# Reading an antibody interface on a ferredoxin

A proline, set between an isoleucine and a tyrosine on one strand, was the landmark of this site on a ferredoxin from Alcaligenaceae. The binder was an antibody Fv, numbered here sequentially along each chain. Everything said below about structure and binding came from computed predictions, not measurements.

Target sequence: MTTPAAGLSRNADEPQGDGAPGARHRIELCRDSSCQAMGGDRLANHVRKKLGCEFHSHSCDGVFALEPVDCLGLCARSPGMLIDGIPYAQLTPRRFDKILDYIRKAAS

Starting design: VH: EVQLVESGGGLVQPGGSLRLSCAASGYTSRRSFTNWVRQAPGKGLEWVGWINEGSGRTTYAADFKRRFTFSLDTSKSTAYLQMNSLRAEDTAVYYCAKISADSGEFIAALGVWGQGTLVTVSS VL: DIQLTQSPSSLSASVGDRVTITCSASQDIFYQLNWYQQKPGKAPKVLIYFNDRLLSGVPSRFSGSGSGTDFTLTISSLQPEDFATYYCQQAELRRWTFGQGTKVEIK

Predicted complex (target, then binder):
Amino acid sequence: MTTPAAGLSRNADEPQGDGAPGARHRIELCRDSSCQAMGGDRLANHVRKKLGCEFHSHSCDGVFALEPVDCLGLCARSPGMLIDGIPYAQLTPRRFDKILDYIRKAAS
Amino acid sequence: EVQLVESGGGLVQPGGSLRLSCAASGYTSRRSFTNWVRQAPGKGLEWVGWINEGSGRTTYAADFKRRFTFSLDTSKSTAYLQMNSLRAEDTAVYYCAKISADSGEFIAALGVWGQGTLVTVSS
Amino acid sequence: DIQLTQSPSSLSASVGDRVTITCSASQDIFYQLNWYQQKPGKAPKVLIYFNDRLLSGVPSRFSGSGSGTDFTLTISSLQPEDFATYYCQQAELRRWTFGQGTKVEIK
């Protein structure tokens, strides 16, 4: 399933806090303007490329859902995100990839 | 604001089963986790695992994943810890705890704790 | 899983002393380290999150420092109410772990 995020959505519009069928791992990336100024846009671009999806969608394998979130209160240590509801501060693309790999390994 | 009360502890024989409850009152976010942490008498804190209250997803510390099961009853704002095949070394005070917010920010730390409930496993 | 090793396991100190407790992680946990205080018969309470962020209401004599694998909790001037056991805890990987604890006793 390779539907672009524009004009079509692959996630259920009203699932209870998950962005995809089957209650996948939920990634909520902070989109506050202060986080974006601290490298949040670069991180967001990396995350979309790594997952192969846009916000409000899920990765093609259905393992991860990607959602935006308002300020997490982590602005002094941005960029931040929630992964499965757990807040992370000062994320980099490399660190994000390591966290993702750990989740995928633990699922096997 | 959020308060947690554990219950269901008591004396049980080795090999037995016991279900602990963690009742929450006050505001709870769908982004919340109910964590279980235990402490054997005179020993340190040991993380047992958590359940994501929004997705129902669980994570167990390796030592517990075969014998302990988490569940939720969202209508009662209650999380459960089912313990099976209990051993003497499972004797501990069992706490439930939640991630808290501080002044509107989410914290990856356990800021709300219950009082604990004692589980004693002995013949 | 990430192992956290606290040092020392216990210490004796006088009121007014500067107390330093360390926590070493078996792998890089960046800033995802928390510190808890526990008094006998009570549930733990969090003092510090994200390595060096003080929770509201926690006295400023407590501070956290470090990053990566080596972390320190400092009490700049020990008070009578600070005699307790202190735990570090990591939140970098989804299987959270605690250090073994450091008991701070009155000298």

At the outset, heavy-chain Phe33, Phe106 and Ala108 and light-chain Trp96 covered the target's Gly85, Ile86 and Pro87. Heavy-chain Arg31 formed a salt bridge with target Glu28, and light-chain Glu92 formed one with target Arg95. Each step made replacements in the incumbent, the best design up to that point, and was judged against it.

## Step 1: Heavy-chain isoleucine 107 to proline; light-chain phenylalanine 30 to leucine and leucine 93 to tyrosine

This variant was predicted to bind far worse, and the starting design stayed. The original residues had grazed target Pro87 and packed against Arg95 and Tyr102, respectively. Proline may have distorted CDR-H3, but without a reliable pose the cause remained unknown.

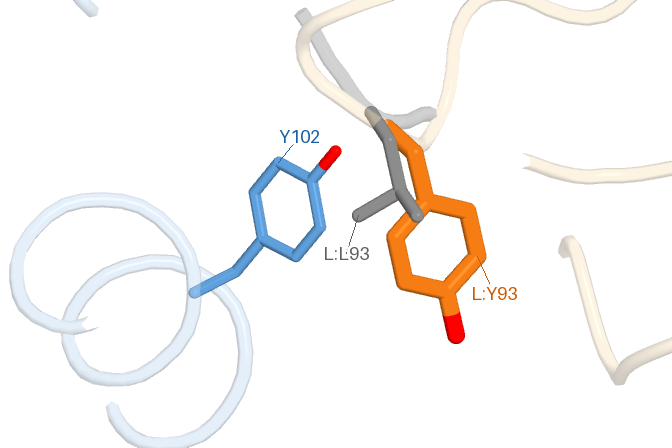
Light-chain leucine 93 to tyrosine, overlaid on the earlier pose near Tyr102, with the old side chain gray, the new one orange and target residues blue. Throughout, dashed lines are the polar contacts of just the one model drawn; a bond that most other predictions lack is treated as absent in the text.

## Step 2: Heavy-chain isoleucine 51 to phenylalanine, glycine 54 to aspartate and arginine 57 to leucine; light-chain arginine 53 to isoleucine

Predicted to bind more tightly, this design became the incumbent. Heavy-chain Arg57 had hydrogen-bonded to target Ala23 and His25; in a shifted pose, leucine packed against Arg10, Ala12 and Asp84. Heavy-chain Phe51 reached target Ser9, Asp54 made no lasting contact, and heavy-chain Gly56 and Thr58 paired their backbones with target Arg10. Light-chain Ile53 settled against target Arg77, plausibly relieving repulsion between two arginines. No single replacement could be credited.

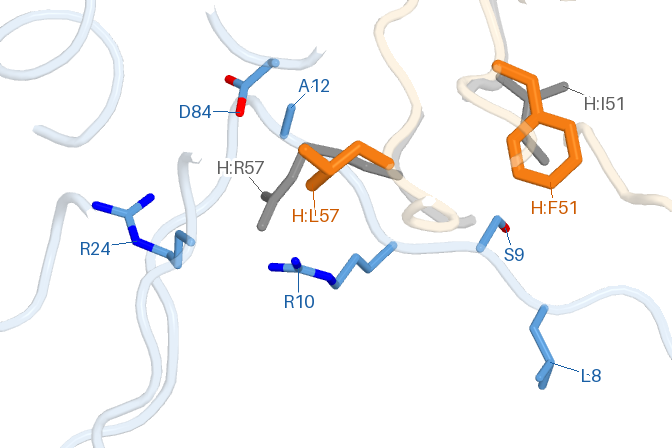
Heavy-chain arginine 57 to leucine and isoleucine 51 to phenylalanine near target Ser9, Arg10, Ala12 and Asp84, with the old binder overlaid on the new pose.

## Step 3: Heavy-chain glycine 56 to asparagine and leucine 57 to glycine

The pair was predicted to bind more weakly and was dropped. Heavy-chain positions 56 and 58 lost their hydrogen bonds to the target backbone, while glycine offered none of the leucine's packing. The backbone pairing may have needed both a flexible residue at 56 and a supporting side chain at 57.

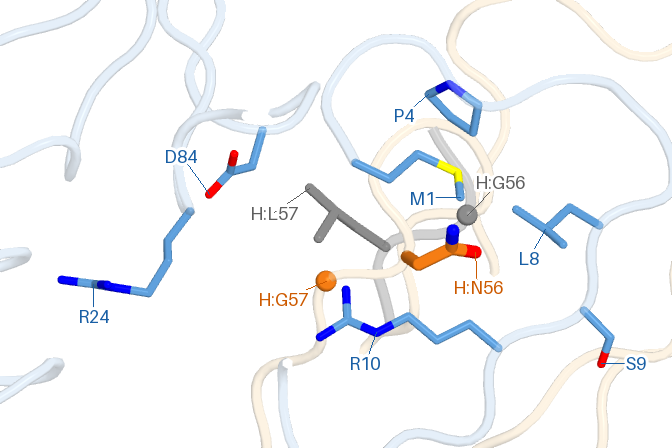
Heavy-chain leucine 57 to glycine and glycine 56 to asparagine near target Ser9, Arg10 and Asp84.

## Step 4: Heavy-chain glycine 56 to phenylalanine; light-chain phenylalanine 30 to histidine, glutamate 92 to valine and arginine 94 to leucine

The incumbent held, as the variant was predicted to bind worse. Light-chain His30 gained a hydrogen bond to target Arg95, but Val92 and Leu94 could not keep the salt bridges to target Arg95 and Asp13. Heavy-chain position 56 again lost its backbone bond. These polar losses probably outweighed the gain.

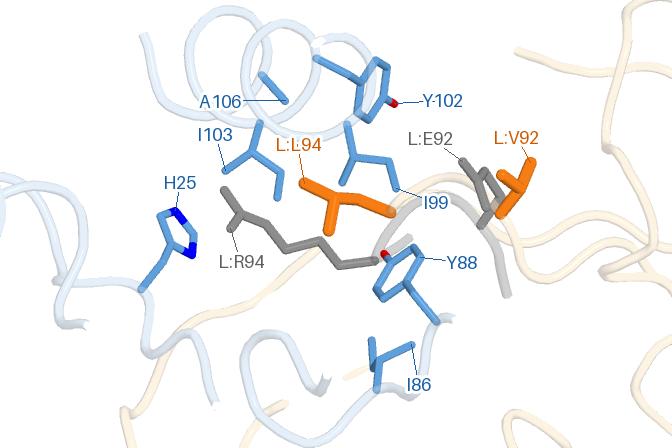
Light-chain arginine 94 to leucine and glutamate 92 to valine near target Tyr88, Tyr102 and Ala106.

## Step 5: Heavy-chain leucine 57 to tyrosine; light-chain phenylalanine 30 to glycine

Predicted binding stayed about level, and neither replacement was kept. Heavy-chain Tyr57 retained target Ala12 and hydrogen-bonded to the Arg24 backbone, while light-chain Gly30 gave up most of the packing on target Arg95. Contacts gained as the pose moved may have offset the losses.

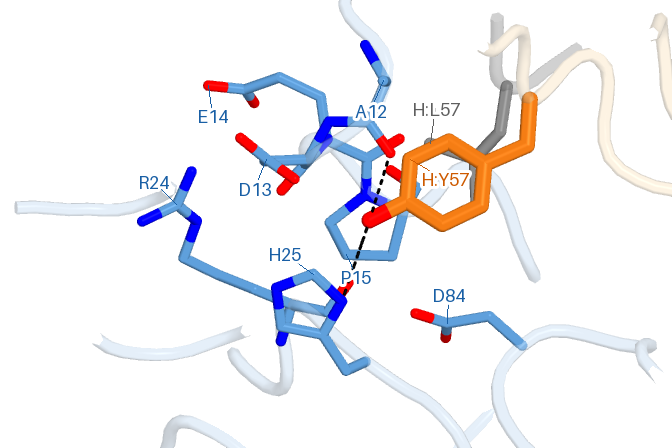
Heavy-chain leucine 57 to tyrosine near target Ala12, Arg24 and Asp84.

## Step 6: Heavy-chain asparagine 52 to tyrosine; light-chain tyrosine 49 to phenylalanine and phenylalanine 50 to leucine

This combination was predicted to bind more weakly and was discarded. Light-chain Phe50 had spanned target Leu74, Pro87, Tyr88 and Ala89, whereas the smaller leucine reached only Ala89. Heavy-chain Tyr52 traded a hydrogen bond to the target's Asp84 backbone for packing. Either loss could have mattered; light-chain position 49 made no sustained contact in either form.

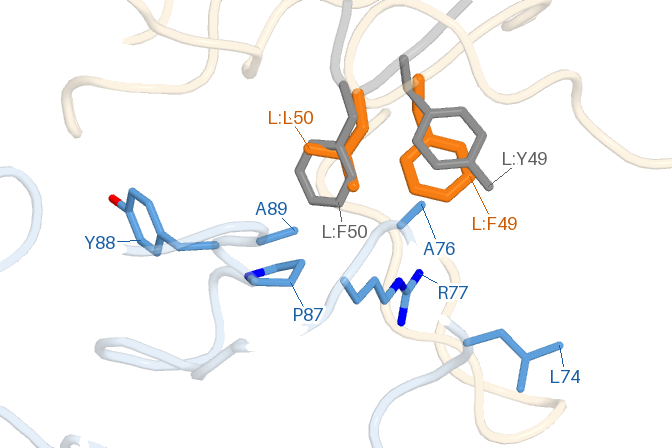
Light-chain phenylalanine 50 to leucine and tyrosine 49 to phenylalanine near target Leu74, Pro87 and Ala89.

## Step 7: Heavy-chain arginine 31 to lysine, phenylalanine 51 to leucine, asparagine 52 to arginine and phenylalanine 106 to asparagine

Again the variant was predicted to bind worse, leaving the incumbent unchanged. Heavy-chain Lys31 lost the bridge to target Glu28, Leu51 only brushed target Ser9, and Arg52 lost the bond to the target's Asp84 backbone. Small, polar heavy-chain Asn106 no longer packed on target Leu82. Blame could not be divided among these losses.

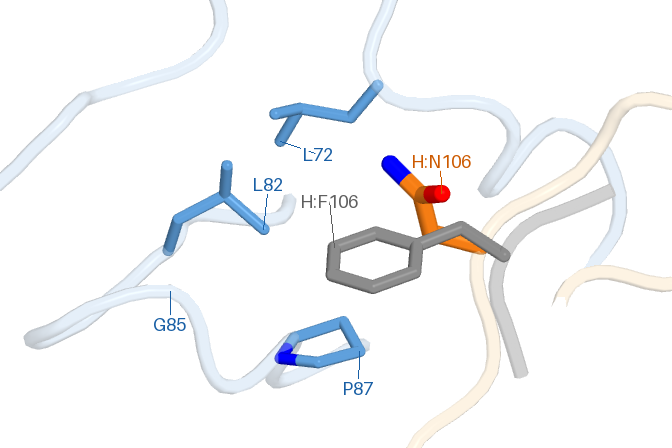
Heavy-chain phenylalanine 106 to asparagine near target Leu72, Leu82 and Pro87.

## Step 8: Heavy-chain phenylalanine 106 to tyrosine; light-chain alanine 91 to isoleucine

The design was predicted to bind about as well and was not adopted. Heavy-chain Tyr106 kept target Leu82, added Pro87 and hydrogen-bonded to the Leu72 and Gly85 backbones. Light-chain Ile91, like alanine, scarcely met the target. Heavy-chain contacts with target Arg10 and Ala12 were lost in the shifted pose, perhaps cancelling the gains.

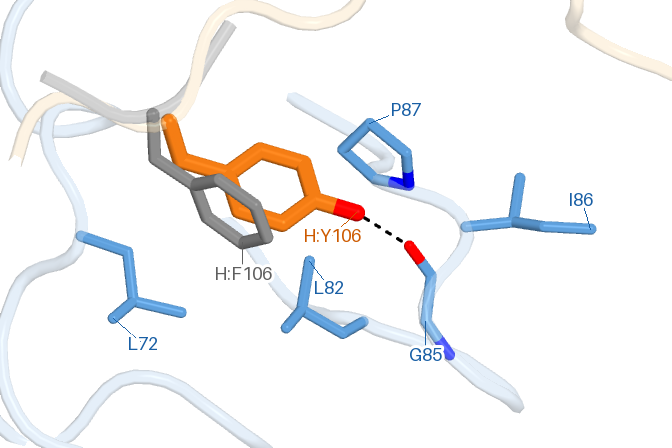
Heavy-chain phenylalanine 106 to tyrosine near target Leu72, Leu82, Gly85 and Pro87.

## Step 9: Heavy-chain phenylalanine 106 to tyrosine; light-chain leucine 93 to serine

This pairing was predicted to bind better, and both replacements were carried forward. Heavy-chain Tyr106 extended the packing on target Leu82 to Leu72 and Pro87, while light-chain Ser93 still met target Tyr102. The pose moved, taking heavy-chain Gly56 and Leu57 off target Arg10. Since tyrosine had only tied in step 8, its partner replacement apparently mattered, perhaps by making room near target Tyr102.

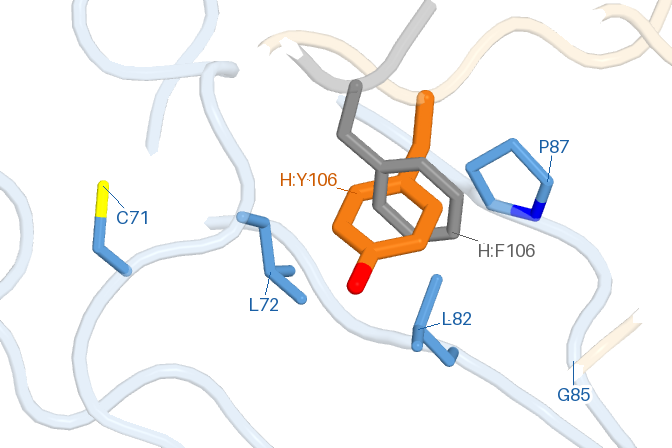
Heavy-chain phenylalanine 106 to tyrosine beside target Leu72, Leu82 and Pro87.

## Step 10: Heavy-chain arginine 31 to tyrosine, phenylalanine 33 to leucine and tyrosine 106 to arginine

Little changed in predicted binding, so the incumbent remained. Heavy-chain Tyr31 lost the bridge to target Glu28, and Leu33 kept only Ile86 of its three target partners. Heavy-chain Arg106 still lay against target Leu82 and Pro87, presumably through its long aliphatic stem. The thinner contacts did not explain the tie.

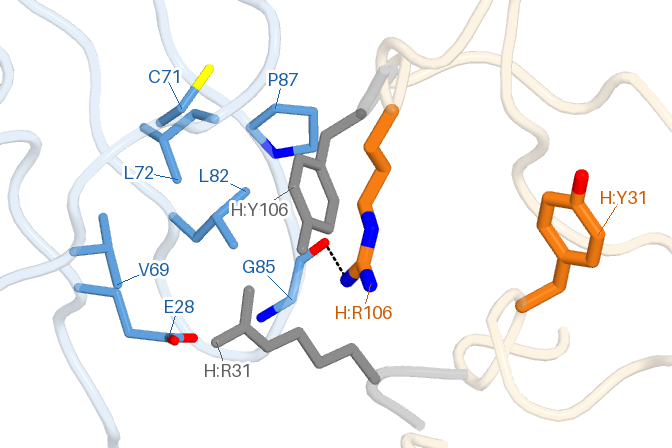
Heavy-chain tyrosine 106 to arginine and arginine 31 to tyrosine near target Glu28, Leu82 and Pro87.

## Step 11: Heavy-chain phenylalanine 51 to isoleucine and glutamate 105 to methionine; light-chain phenylalanine 30 to histidine and isoleucine 53 to glutamate

The variant was predicted to bind much more weakly and was set aside. Beforehand, the two heavy-chain residues had made little or no contact, while light-chain Phe30 and Ile53 had packed on target Arg95 and Arg77. Glutamate might have seemed a natural partner for Arg77, but no dependable pose emerged to explain the decline.

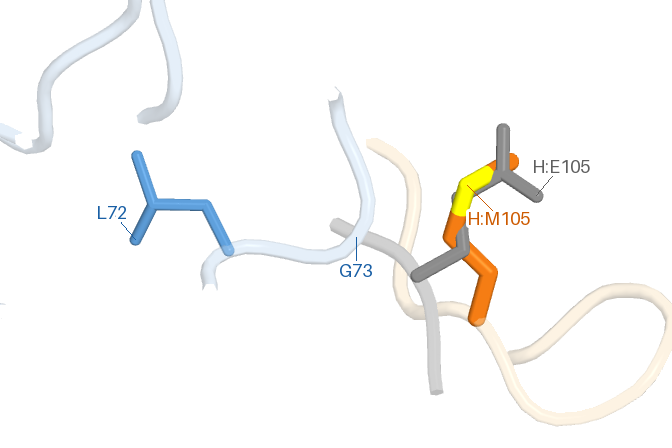
Heavy-chain glutamate 105 to methionine, overlaid on the earlier pose near target Leu72 and Gly73.

## Step 12: Light-chain phenylalanine 30 to tyrosine and arginine 94 to lysine

Though chemically conservative, the pair was predicted to bind far worse and was rejected. Light-chain Tyr30 kept target Arg95 and added Lys98. Light-chain Arg94 had by now been bridging to target Asp84 and packing on Ile103 and Ala106, but lysine merely grazed His25 and Ala106. That was the likelier cause, suggesting that charge alone could not replace arginine's flat, hydrogen-bonding head.

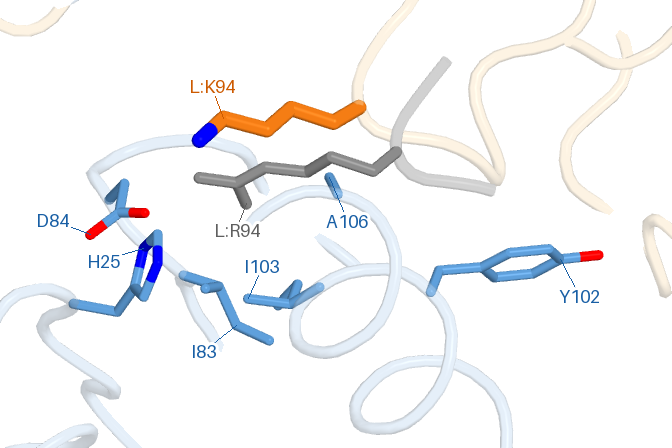
Light-chain arginine 94 to lysine near target His25, Asp84, Ile103 and Ala106.

## Step 13: Heavy-chain serine 55 to glutamine and tyrosine 106 to isoleucine; light-chain phenylalanine 30 to leucine and glutamate 92 to phenylalanine

Predicted binding was roughly unchanged, and the incumbent stood. Heavy-chain Gln55 gained hydrogen bonds to target Asp84 and Gly85, while Ile106 lost the tyrosine's packing. Light-chain Phe92 gave up the bridge to target Arg95 but joined Leu30 against target Ile99. Unlike valine in step 4, it bonded to the target's Tyr88 backbone. These gains may have balanced the losses.

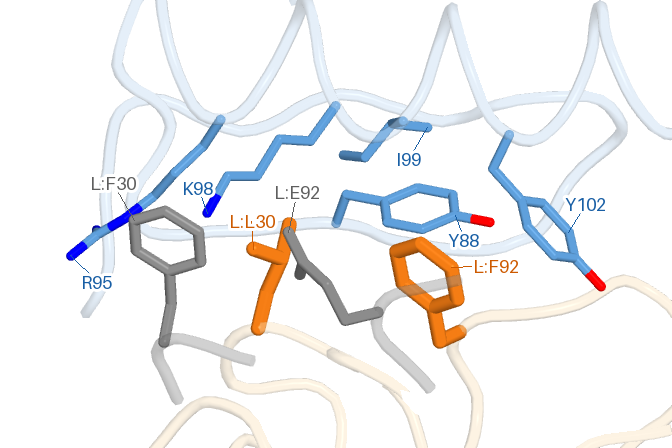
Light-chain glutamate 92 to phenylalanine and phenylalanine 30 to leucine near target Arg95, Ile99 and Tyr102.

## Step 14: Heavy-chain arginine 31 to glutamate and tyrosine 106 to histidine; light-chain serine 93 to valine and arginine 94 to histidine

This design was predicted to bind about equally and was not retained. Heavy-chain Glu31 lost target Glu28, His106 kept target Leu72 and Pro87, and light-chain Val93 stayed on target Tyr102. Light-chain His94 hydrogen-bonded to target Asp84 and packed on Ile103, plausibly preserving what lysine had lost.

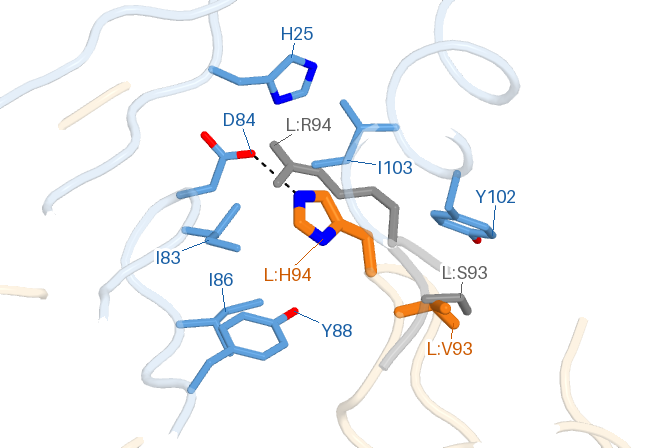
Light-chain arginine 94 to histidine and serine 93 to valine near target Asp84, Tyr102 and Ile103.

## Step 15: Heavy-chain glutamate 105 to serine; light-chain tyrosine 31 to asparagine and glutamine 32 to asparagine

These replacements were predicted to bind more tightly together and were kept. Heavy-chain Glu105 had only skimmed target Leu72 and Gly73; serine hydrogen-bonded to the Leu72 backbone and packed on Gly73. The light-chain asparagines gave up firm contacts with target Pro87, Tyr88 and Gln90. As the pose shifted, light-chain Phe50 reached target Gln90, and heavy-chain Tyr106 left target Leu72 and Leu82. Smaller side chains may have allowed a better fit, though none was tested alone.

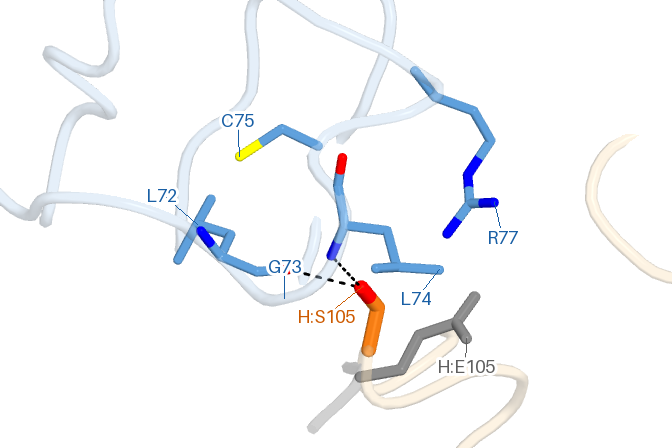
Heavy-chain glutamate 105 to serine beside target Leu72 and Gly73.

## The resulting design

The best design combined the replacements of steps 2, 9 and 15. It was predicted to bind far better than the start, with moderate confidence in its modelled interface.

Final design: VH: EVQLVESGGGLVQPGGSLRLSCAASGYTSRRSFTNWVRQAPGKGLEWVGWFNEDSGLTTYAADFKRRFTFSLDTSKSTAYLQMNSLRAEDTAVYYCAKISADSGSYIAALGVWGQGTLVTVSS VL: DIQLTQSPSSLSASVGDRVTITCSASQDIFNNLNWYQQKPGKAPKVLIYFNDILLSGVPSRFSGSGSGTDFTLTISSLQPEDFATYYCQQAESRRWTFGQGTKVEIK

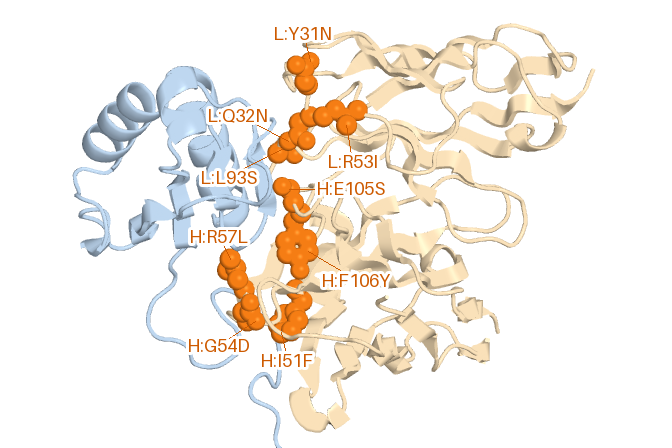
The final complex, with the target pale blue, the binder pale orange and side chains differing from the start as orange spheres.

## What this target wanted

The predictions favored a nonpolar cover over target Ile86 and Pro87, supplied by heavy-chain Phe33, Trp50 and Ala108 and light-chain Trp96, with aromatic light-chain Phe50 nearby. They also favored hydrogen-bond donors at target Asp84: heavy-chain Asn52 for its backbone, and arginine, or possibly histidine, at light-chain 94.

Around that core, the preferred designs had a substantial side chain at heavy-chain 57, a nonpolar one at light-chain 53, and small polar ones at heavy-chain 105 and light-chain 93. Light-chain Phe30 and Glu92 held target Arg95, and heavy-chain Arg31 held target Glu28, although each could be exchanged in some combination without predicted loss. Heavy-chain 106 was similarly tolerant.

The predictions argued against lysine or leucine at light-chain 94, shrinking light-chain Phe50, and replacing heavy-chain Asn52 or Gly56. Because replacements always came in groups, these cautions remained inferences.